Editing a minibinder against LptA

The target is the lipopolysaccharide export protein LptA from Rhodobacterales: MLRRYLTAVLLLFAAPASAQTNIDLGGISADPNAPVEVTADNLNVDQETGSAVFSGNVVIGQGDLRLSAPQVQVTYSDATGDITRLQASGGVTFATPTEAAEAAEADYDLVAGTLTMTGDVLLTQGASALSAERMVVNLDTGTAQMTGRVRTVFRQDGNN

The starting binder has 86 residues: DQARLEARFRRRLQENLRERFGDADVEVEGVEFAGPPSPSGSSPTLNWLRIVARRAPADDPAARRRRPLDLRDVLAALIEVVREEQ

Predicted starting complex, target first:
């Protein structure tokens, strides 16, 4: 007696577990003439392609904004040869005078003016801390959107 | 002679930045190269660099056609100068 086991494939229609939180980053100041700082232990430039990798204690900033990582790779447009993206990896910190964010990686789209942070994102803003899987910062508007398991990590009202 | 290499690199970078902006008011502040790691730990490595690019204040209203100090232009200038010097 062979019985076919009808495995009922219960398709769990999990609604997208995306939690979307919009945050005003009051510490971002758009000063297009603020000083630009670049620090790295090494800059390797491929002579044939012109591709570039900054490595070792990389800091790239303008004015009061800072992006730090162990490695930053530069990406170019095939059409124009212009720089279009910075891809930071190995543990990334983004900082303003009033906010700090950490993530595993970041992608700075220099054309769009957006910074995308991914991998265990932690944003500290004042007395609050928020975690998420992803955060997109619009550097022109000073706003951020956190998505993916967005949680408050730090209590706001712990003052004396 | 590390000081001479730094001065040449600073000058070349400043020339490149001024060309990219089409305006002479961009300045490079501080260029440092590190030497190899020292056993004493007092010297930076040869590959270490730090640059600050800033724009001098413009007092002349007729100079208002200048471009913003764009991070892309600073990075492009830095990469180009490194590529040419290597």
């Amino acid at each position: 007696m062979l019985r076919r086991y009808l495995t009922a494939v219960l398709l769990l229609f999990a609604a997208p577990a995306s939690a979307q939180t919009n945050i005003d980053l009051g510490g971002i100041s758009a000063d297009p003439n603020a000083p630009v700082e670049v620090t790295a232990d090494n800059l390797n430039v491929d002579q044939e392609t012109g591709s570039a990798v900054f490595s070792g204690n990389v800091v790239i900033g303008q004015g009061d904004l800072r992006l730090s990582a162990p490695q930053v790779q530069v990406t170019y447009s095939d059409a124009t040869g212009d720089i279009t993206r910075l891809q930071a990896s190995g543990g990334v910190t983004f900082a303003t005078p009033t906010e700090a964010a950490e993530a595993a990686e970041a992608d700075y789209d220099l054309v769009a003016g957006t910074l995308t942070m991914t991998g265990d994102v932690l944003l500290t803003q004042g007395a609050s801390a928020l975690s998420a899987e992803r955060m997109v910062v619009n550097l022109d508007t000073g706003t951020a959107q956190m998505t993916g398991r967005v949680r408050t990590v730090f209590r706001q009202d712990g003052n004396n | 002679d590390q000081a001479r290499l730094e001065a040449r690199f600073r000058r070349r970078l400043q020339e490149n930045l001024r060309e990219r902006f089409g305006d002479a008011d961009v300045e490079v502040e501080g260029v440092e190269f590190a030497g190899p790691p020292s056993p004493s730990g007092s010297s930076p490595t040869l590959n270490w660099l730090r640059i600050v690019a800033r724009r001098a204040p413009a007092d002349d209203p007729a100079a208002r056609r200048r471009r913003p100090l764009d991070l892309r232009d600073v990075l492009a200038a830095l990469i180009e100068v490194v590529r040419e010097e290597q």

The site includes the target's strand residues V36 to D46, the flanking loops around P32 and Q47, and nonpolar residues such as F54, I60 and L86. The starting binder meets it mainly through strand 4, helix 3 and nearby loops, and serves as the first lead. All structures and binding outcomes here are computed predictions, with no measurements behind them.

1. What does R55W do in binder strand 4? The design is predicted to bind far more weakly than the start. Arginine hydrogen-bonds to target N33, whereas tryptophan only grazes that loop, and binder L69 loses its contacts with target P32 and V36. The bulky ring may unsettle this end of the interface.

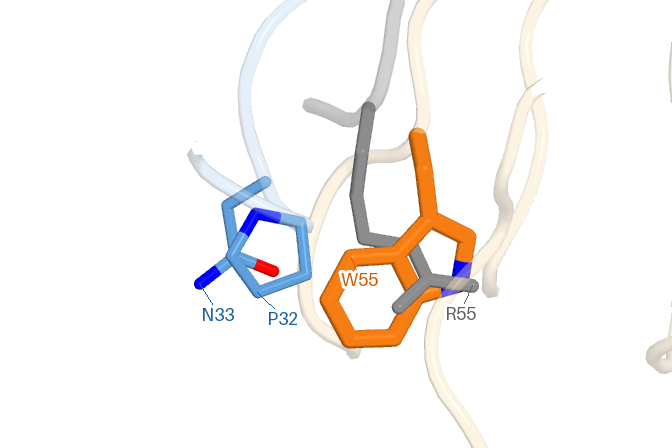
R55W is shown beside target P32 and N33, with the old side chain gray, the new one orange and target residues blue. Dashes in these pictures mark polar contacts in a single prediction; the text follows the consensus of the predictions, so the two can differ.

2. How does L75N in helix 3 fare? It scores far below the start. Leucine rests against target V38, F54 and L86, and with asparagine the binder cannot be placed reliably. A polar amide is probably costly to bury in this greasy patch.

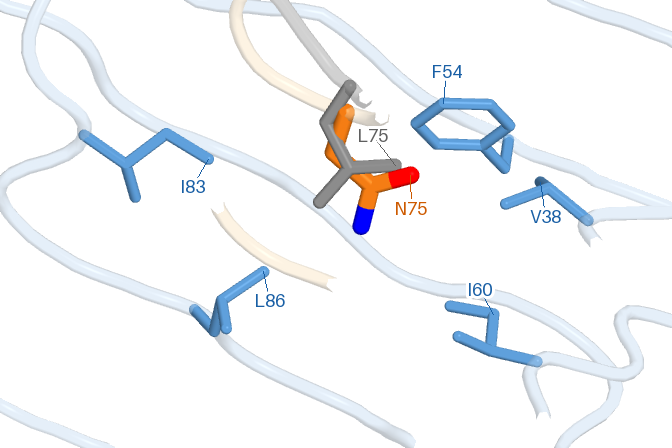
L75N is shown with target V38, F54, I60, I83 and L86.

3. What follows from combining L49V, P68I, L69F and A76M? A much weaker binder is expected. In the start, binder L49 pairs with the backbone of target A40, loop residues P68 and L69 meet target P32, and A76 lies near target I83. The variant has no dependable pose, so neither a contact nor a single edit can be blamed.

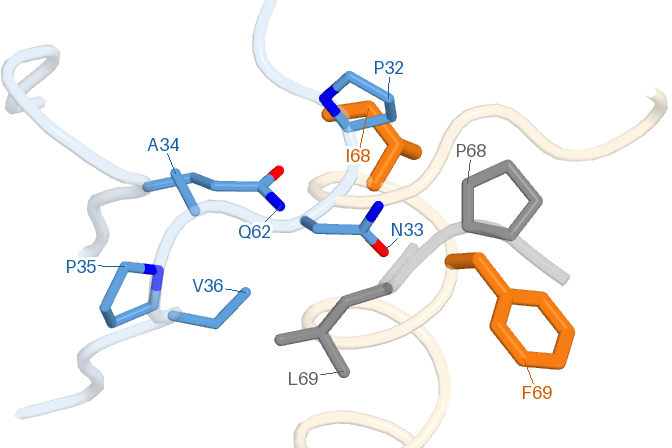
L69F and P68I are laid onto the earlier design's pose, near target P32 to V36 and Q62.

4. What is the effect of R50K with R83N? The modelled interface deteriorates, and the start remains the current lead. Lysine preserves the salt bridge to target E37. Asparagine still touches target V45 and Q47, but its hydrogen bonding to Q47 no longer involves the backbone. Its shorter reach may matter, though the edits are not tested apart.

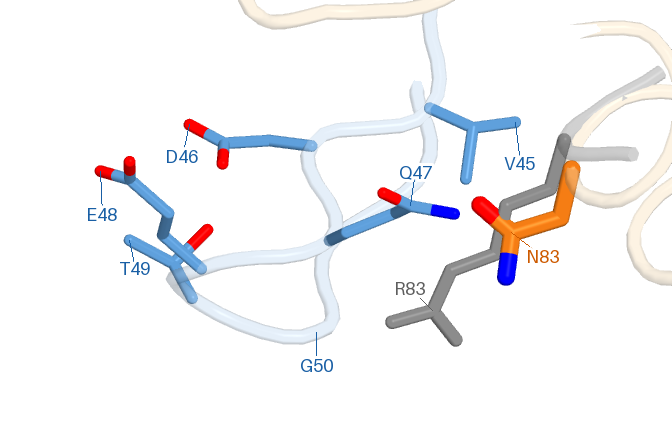
R83N is shown against the target stretch from V45 to G50.

5. Where do T45F, R50D, L78S and R83L leave the design? It is predicted to bind far more weakly. Aspartate puts a negative charge beside target E37, serine gives up packing against target V38, L43 and F54, and binder L83 loses the hydrogen bonds to target Q47. Binder position 45 has no lasting contact either way. Repulsion and lost contacts could both contribute.

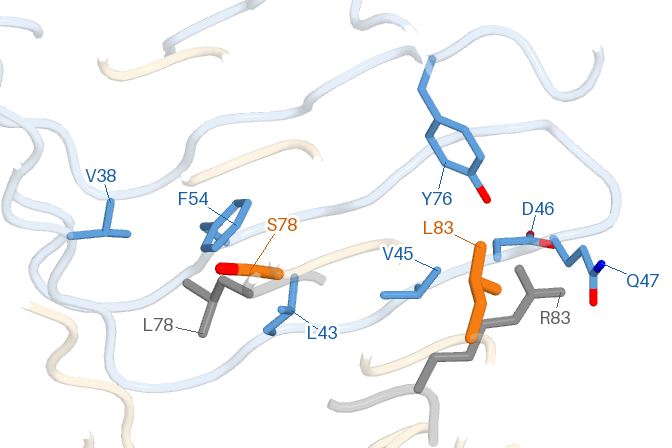
R83L and L78S are shown with target residues including V38, L43, V45, Q47 and F54.

6. What happens with W48G and L71V? This design is predicted to bind more tightly and becomes the current lead. In its loop, glycine gives up packing on target D41 but keeps the backbone hydrogen bond. Valine in helix 3 reaches target V36 and G61 as well as I60. Binder S43 and P44 also gain hydrogen bonds to target N44 and V45. Glycine's flexibility may let strand 3 settle along the target, but either edit could be responsible.

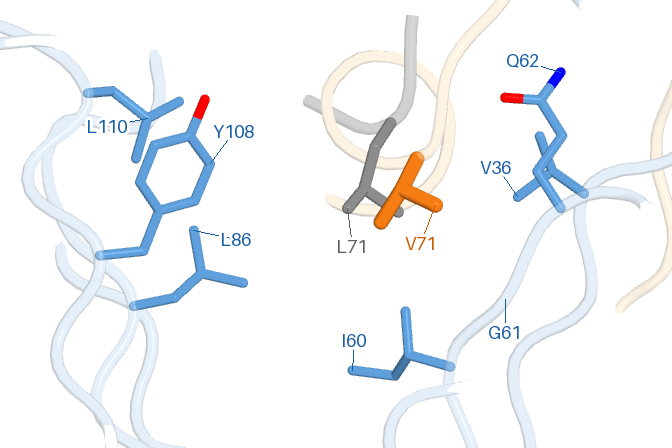
L71V is shown among target residues including V36, I60, G61 and Q62.

7. How do L46Q and I51Y compare with that lead? Together they are predicted to be harmful. Glutamine trades a backbone pairing with target L43 for contacts with target N42 and N44, and the new bonds from binder S43 and P44 disappear. Tyrosine keeps its backbone bond to target V38 and adds packing there. The added contacts apparently fail to repay the loss of strand pairing.

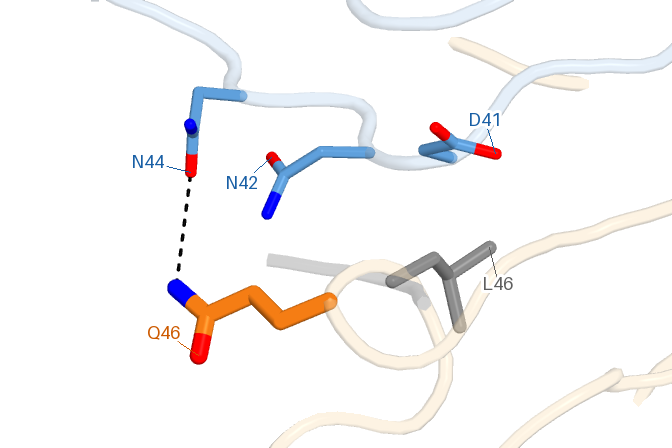
L46Q is shown near target D41, N42 and N44, with the old binder laid onto the new pose.

8. What does L49F alone do in strand 4? The modelled interface improves, and the edit joins the current lead. Both residues bond to the backbone of target A40 and lie against A40 and L43, but phenylalanine exchanges target V38 for N42 and F54. The larger ring plausibly reaches further into the nonpolar patch.

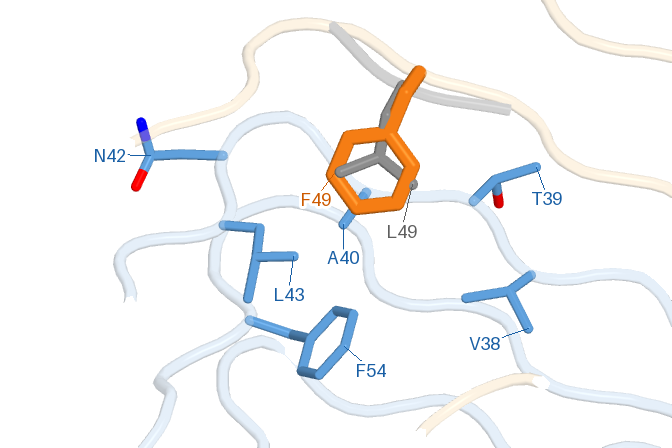
L49F is shown with target V38, T39, A40, N42, L43 and F54.

9. What comes of A53S, R54V, R55V and L69I? The design scores below the current lead. Serine keeps the backbone pairing with target V36, and position 55 stays marginal. Binder V54, however, lacks arginine's hydrogen bond to target N33 and its packing on P35, while isoleucine slips off target V36. These losses may explain the decline, though no edit is isolated.

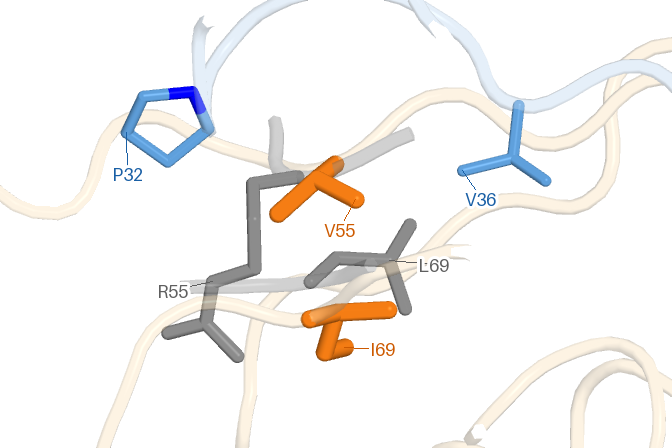
L69I and R55V are shown beside target P32 and V36.

10. How does A53I fare by itself? It is expected to give a weaker binder. The backbone bond to target V36 survives, but neighbouring binder R54 loses its hydrogen bond to target N33. A branched side chain may shift the end of strand 4, and it gains no packing of its own.

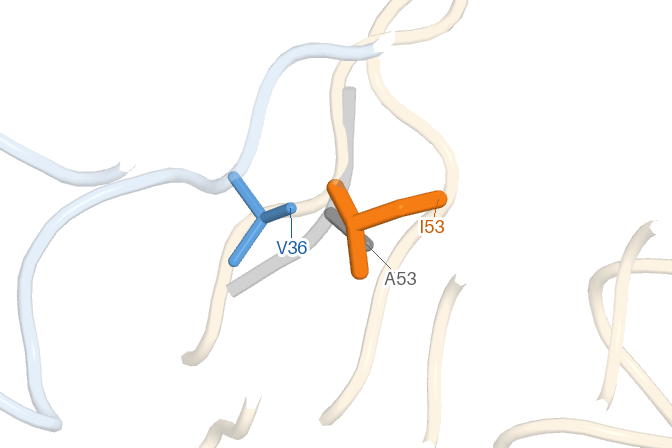
A53I is shown next to target V36.

11. What is the result of P39V, S42G, D70Q and E85A? The design scores above the current lead, and all four edits are carried forward. Binder position 70 only brushes target V36 and Q62, before and after, and the other new residues make no stable contact. Binder R83 gains a hydrogen bond to the backbone of target Q47, but contacts at the edited positions do not explain the gain.

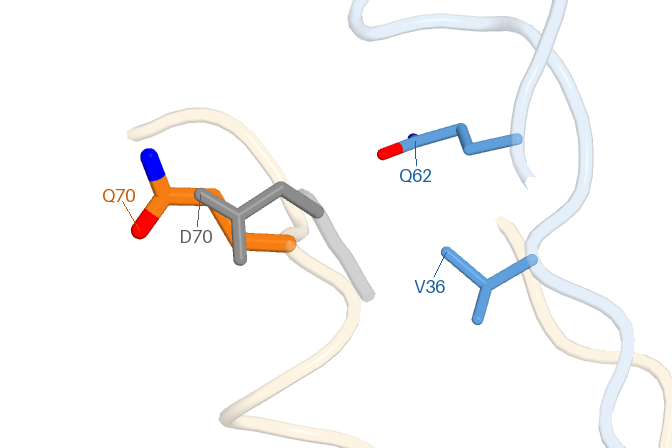
D70Q is shown near target V36 and Q62.

12. What do P44K, N47S, F49L and P68R do together? They are predicted to be harmless but bring no gain, so the current lead stays. Lysine retains the backbone pairing with target V45, serine the hydrogen bond to target N42, and arginine the packing on target P32. Leucine loses target F54, which design 8 suggests is a cost. New hydrogen bonds from binder G42 and T45 to target Q47 and N44 may offset it.

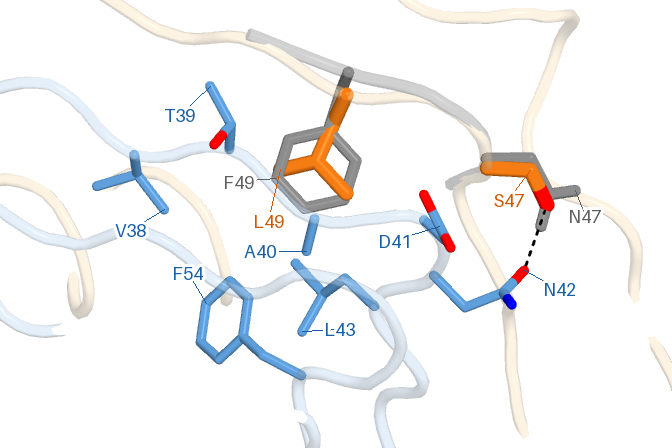
F49L and N47S are shown with target V38 to L43 and F54.

13. How does the design respond to E29V in strand 1? Predicted binding is about the same, and the edit is not kept. Glutamate only skims target P35 and valine makes no lasting contact, so there seems little at stake here.

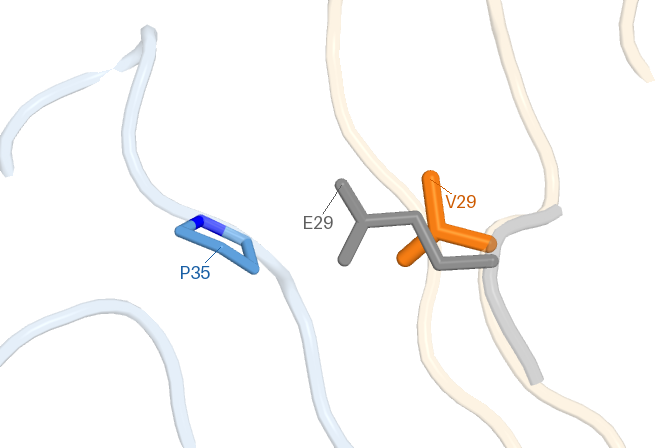
E29V is shown with target P35.

14. What does L78K do in helix 3? The modelled interface deteriorates sharply. Lysine still lies against target L43 and F54, but binder P44 loses its hold on target V45 and Q47. A charge among nonpolar side chains is probably unfavourable even when the same neighbours remain in contact.

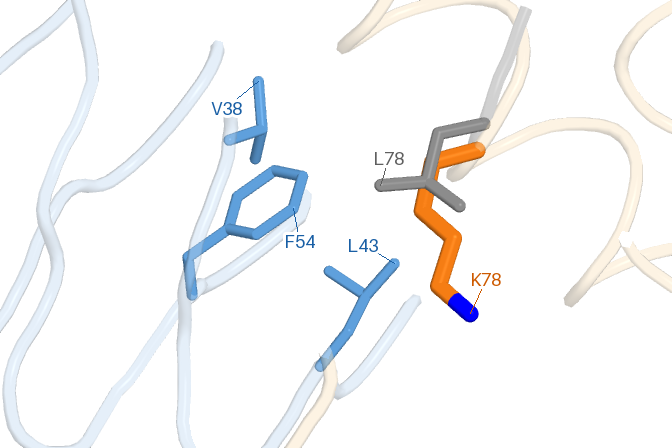
L78K is shown against target V38, L43 and F54.

15. Where do S43N, A53P, R72S and I79M place the design? It scores far below the current lead. Methionine loses isoleucine's contacts with target L43, V45 and F54, and position 72 moves from target L110 to I83. Asparagine gains contacts with target V45 and Q47. Proline keeps a backbone bond to target V36, although it lacks an amide hydrogen and generally suits strands poorly. Poorer helix packing and a strained strand are both possible causes.

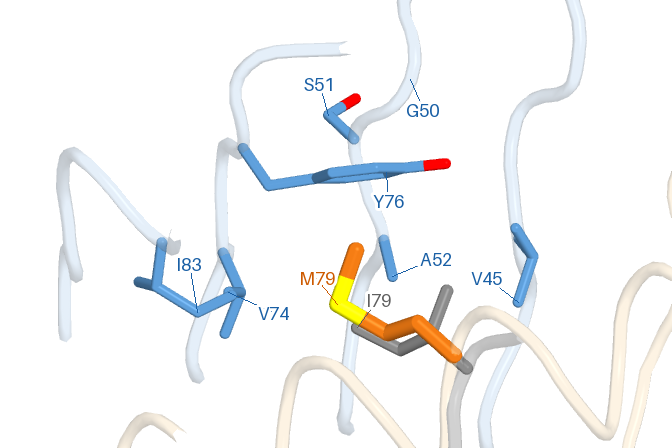
I79M is shown among target residues including V45, S51, A52, V74 and Y76.

16. What is the effect of F49K? The design is predicted to bind far more weakly. Lysine loses both the ring's packing and the backbone bond to target A40, and binder P44 comes away from target V45 and Q47. As in design 14, placing a charge by this nonpolar patch appears to disturb strand pairing nearby.

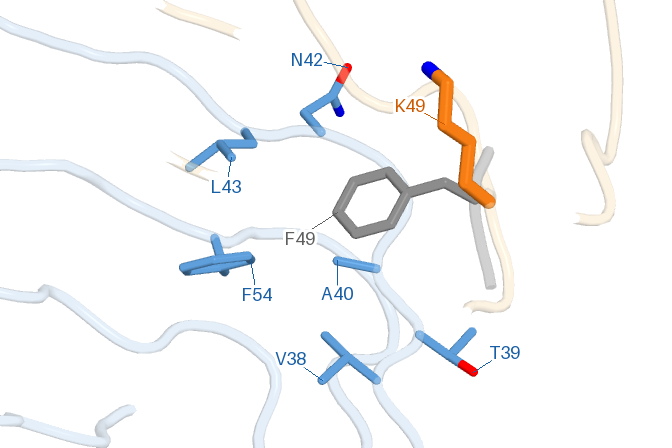
F49K is shown with target V38, T39, A40, N42, L43 and F54.

The best overall is design 11, which carries P39V, S42G, W48G, L49F, D70Q, L71V and E85A and is predicted to bind far more tightly than the start.

Its sequence is: DQARLEARFRRRLQENLRERFGDADVEVEGVEFAGPPSVSGGSPTLNGFRIVARRAPADDPAARRRRPLQVRDVLAALIEVVREAQ

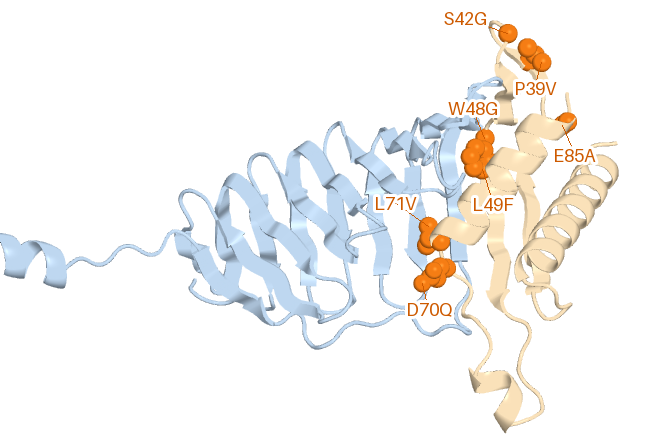
The final complex shows the target in pale blue and the binder in pale orange, with side chains that differ from the start as orange spheres.

The predictions favour a binder that pairs its backbone along the target's strands, with binder positions 44, 46, 48, 49, 51 and 53 meeting target V45, L43, D41, A40, V38 and V36. They also favour nonpolar side chains over the patch around target L43 and F54, supplied by binder F49, L75, L78 and I79. Single edits support this at 49, 75 and 78, and favour alanine over isoleucine at 53.

With less certainty, since the evidence comes from combined edits, they favour binder G48 and V71, a positive residue at 50 facing target E37, and arginines at 54 and 83 that reach the target's flanking loops. They disfavour polar or charged groups in the nonpolar patch, tryptophan at binder position 55, and edits that gain side-chain contacts at the expense of backbone pairing.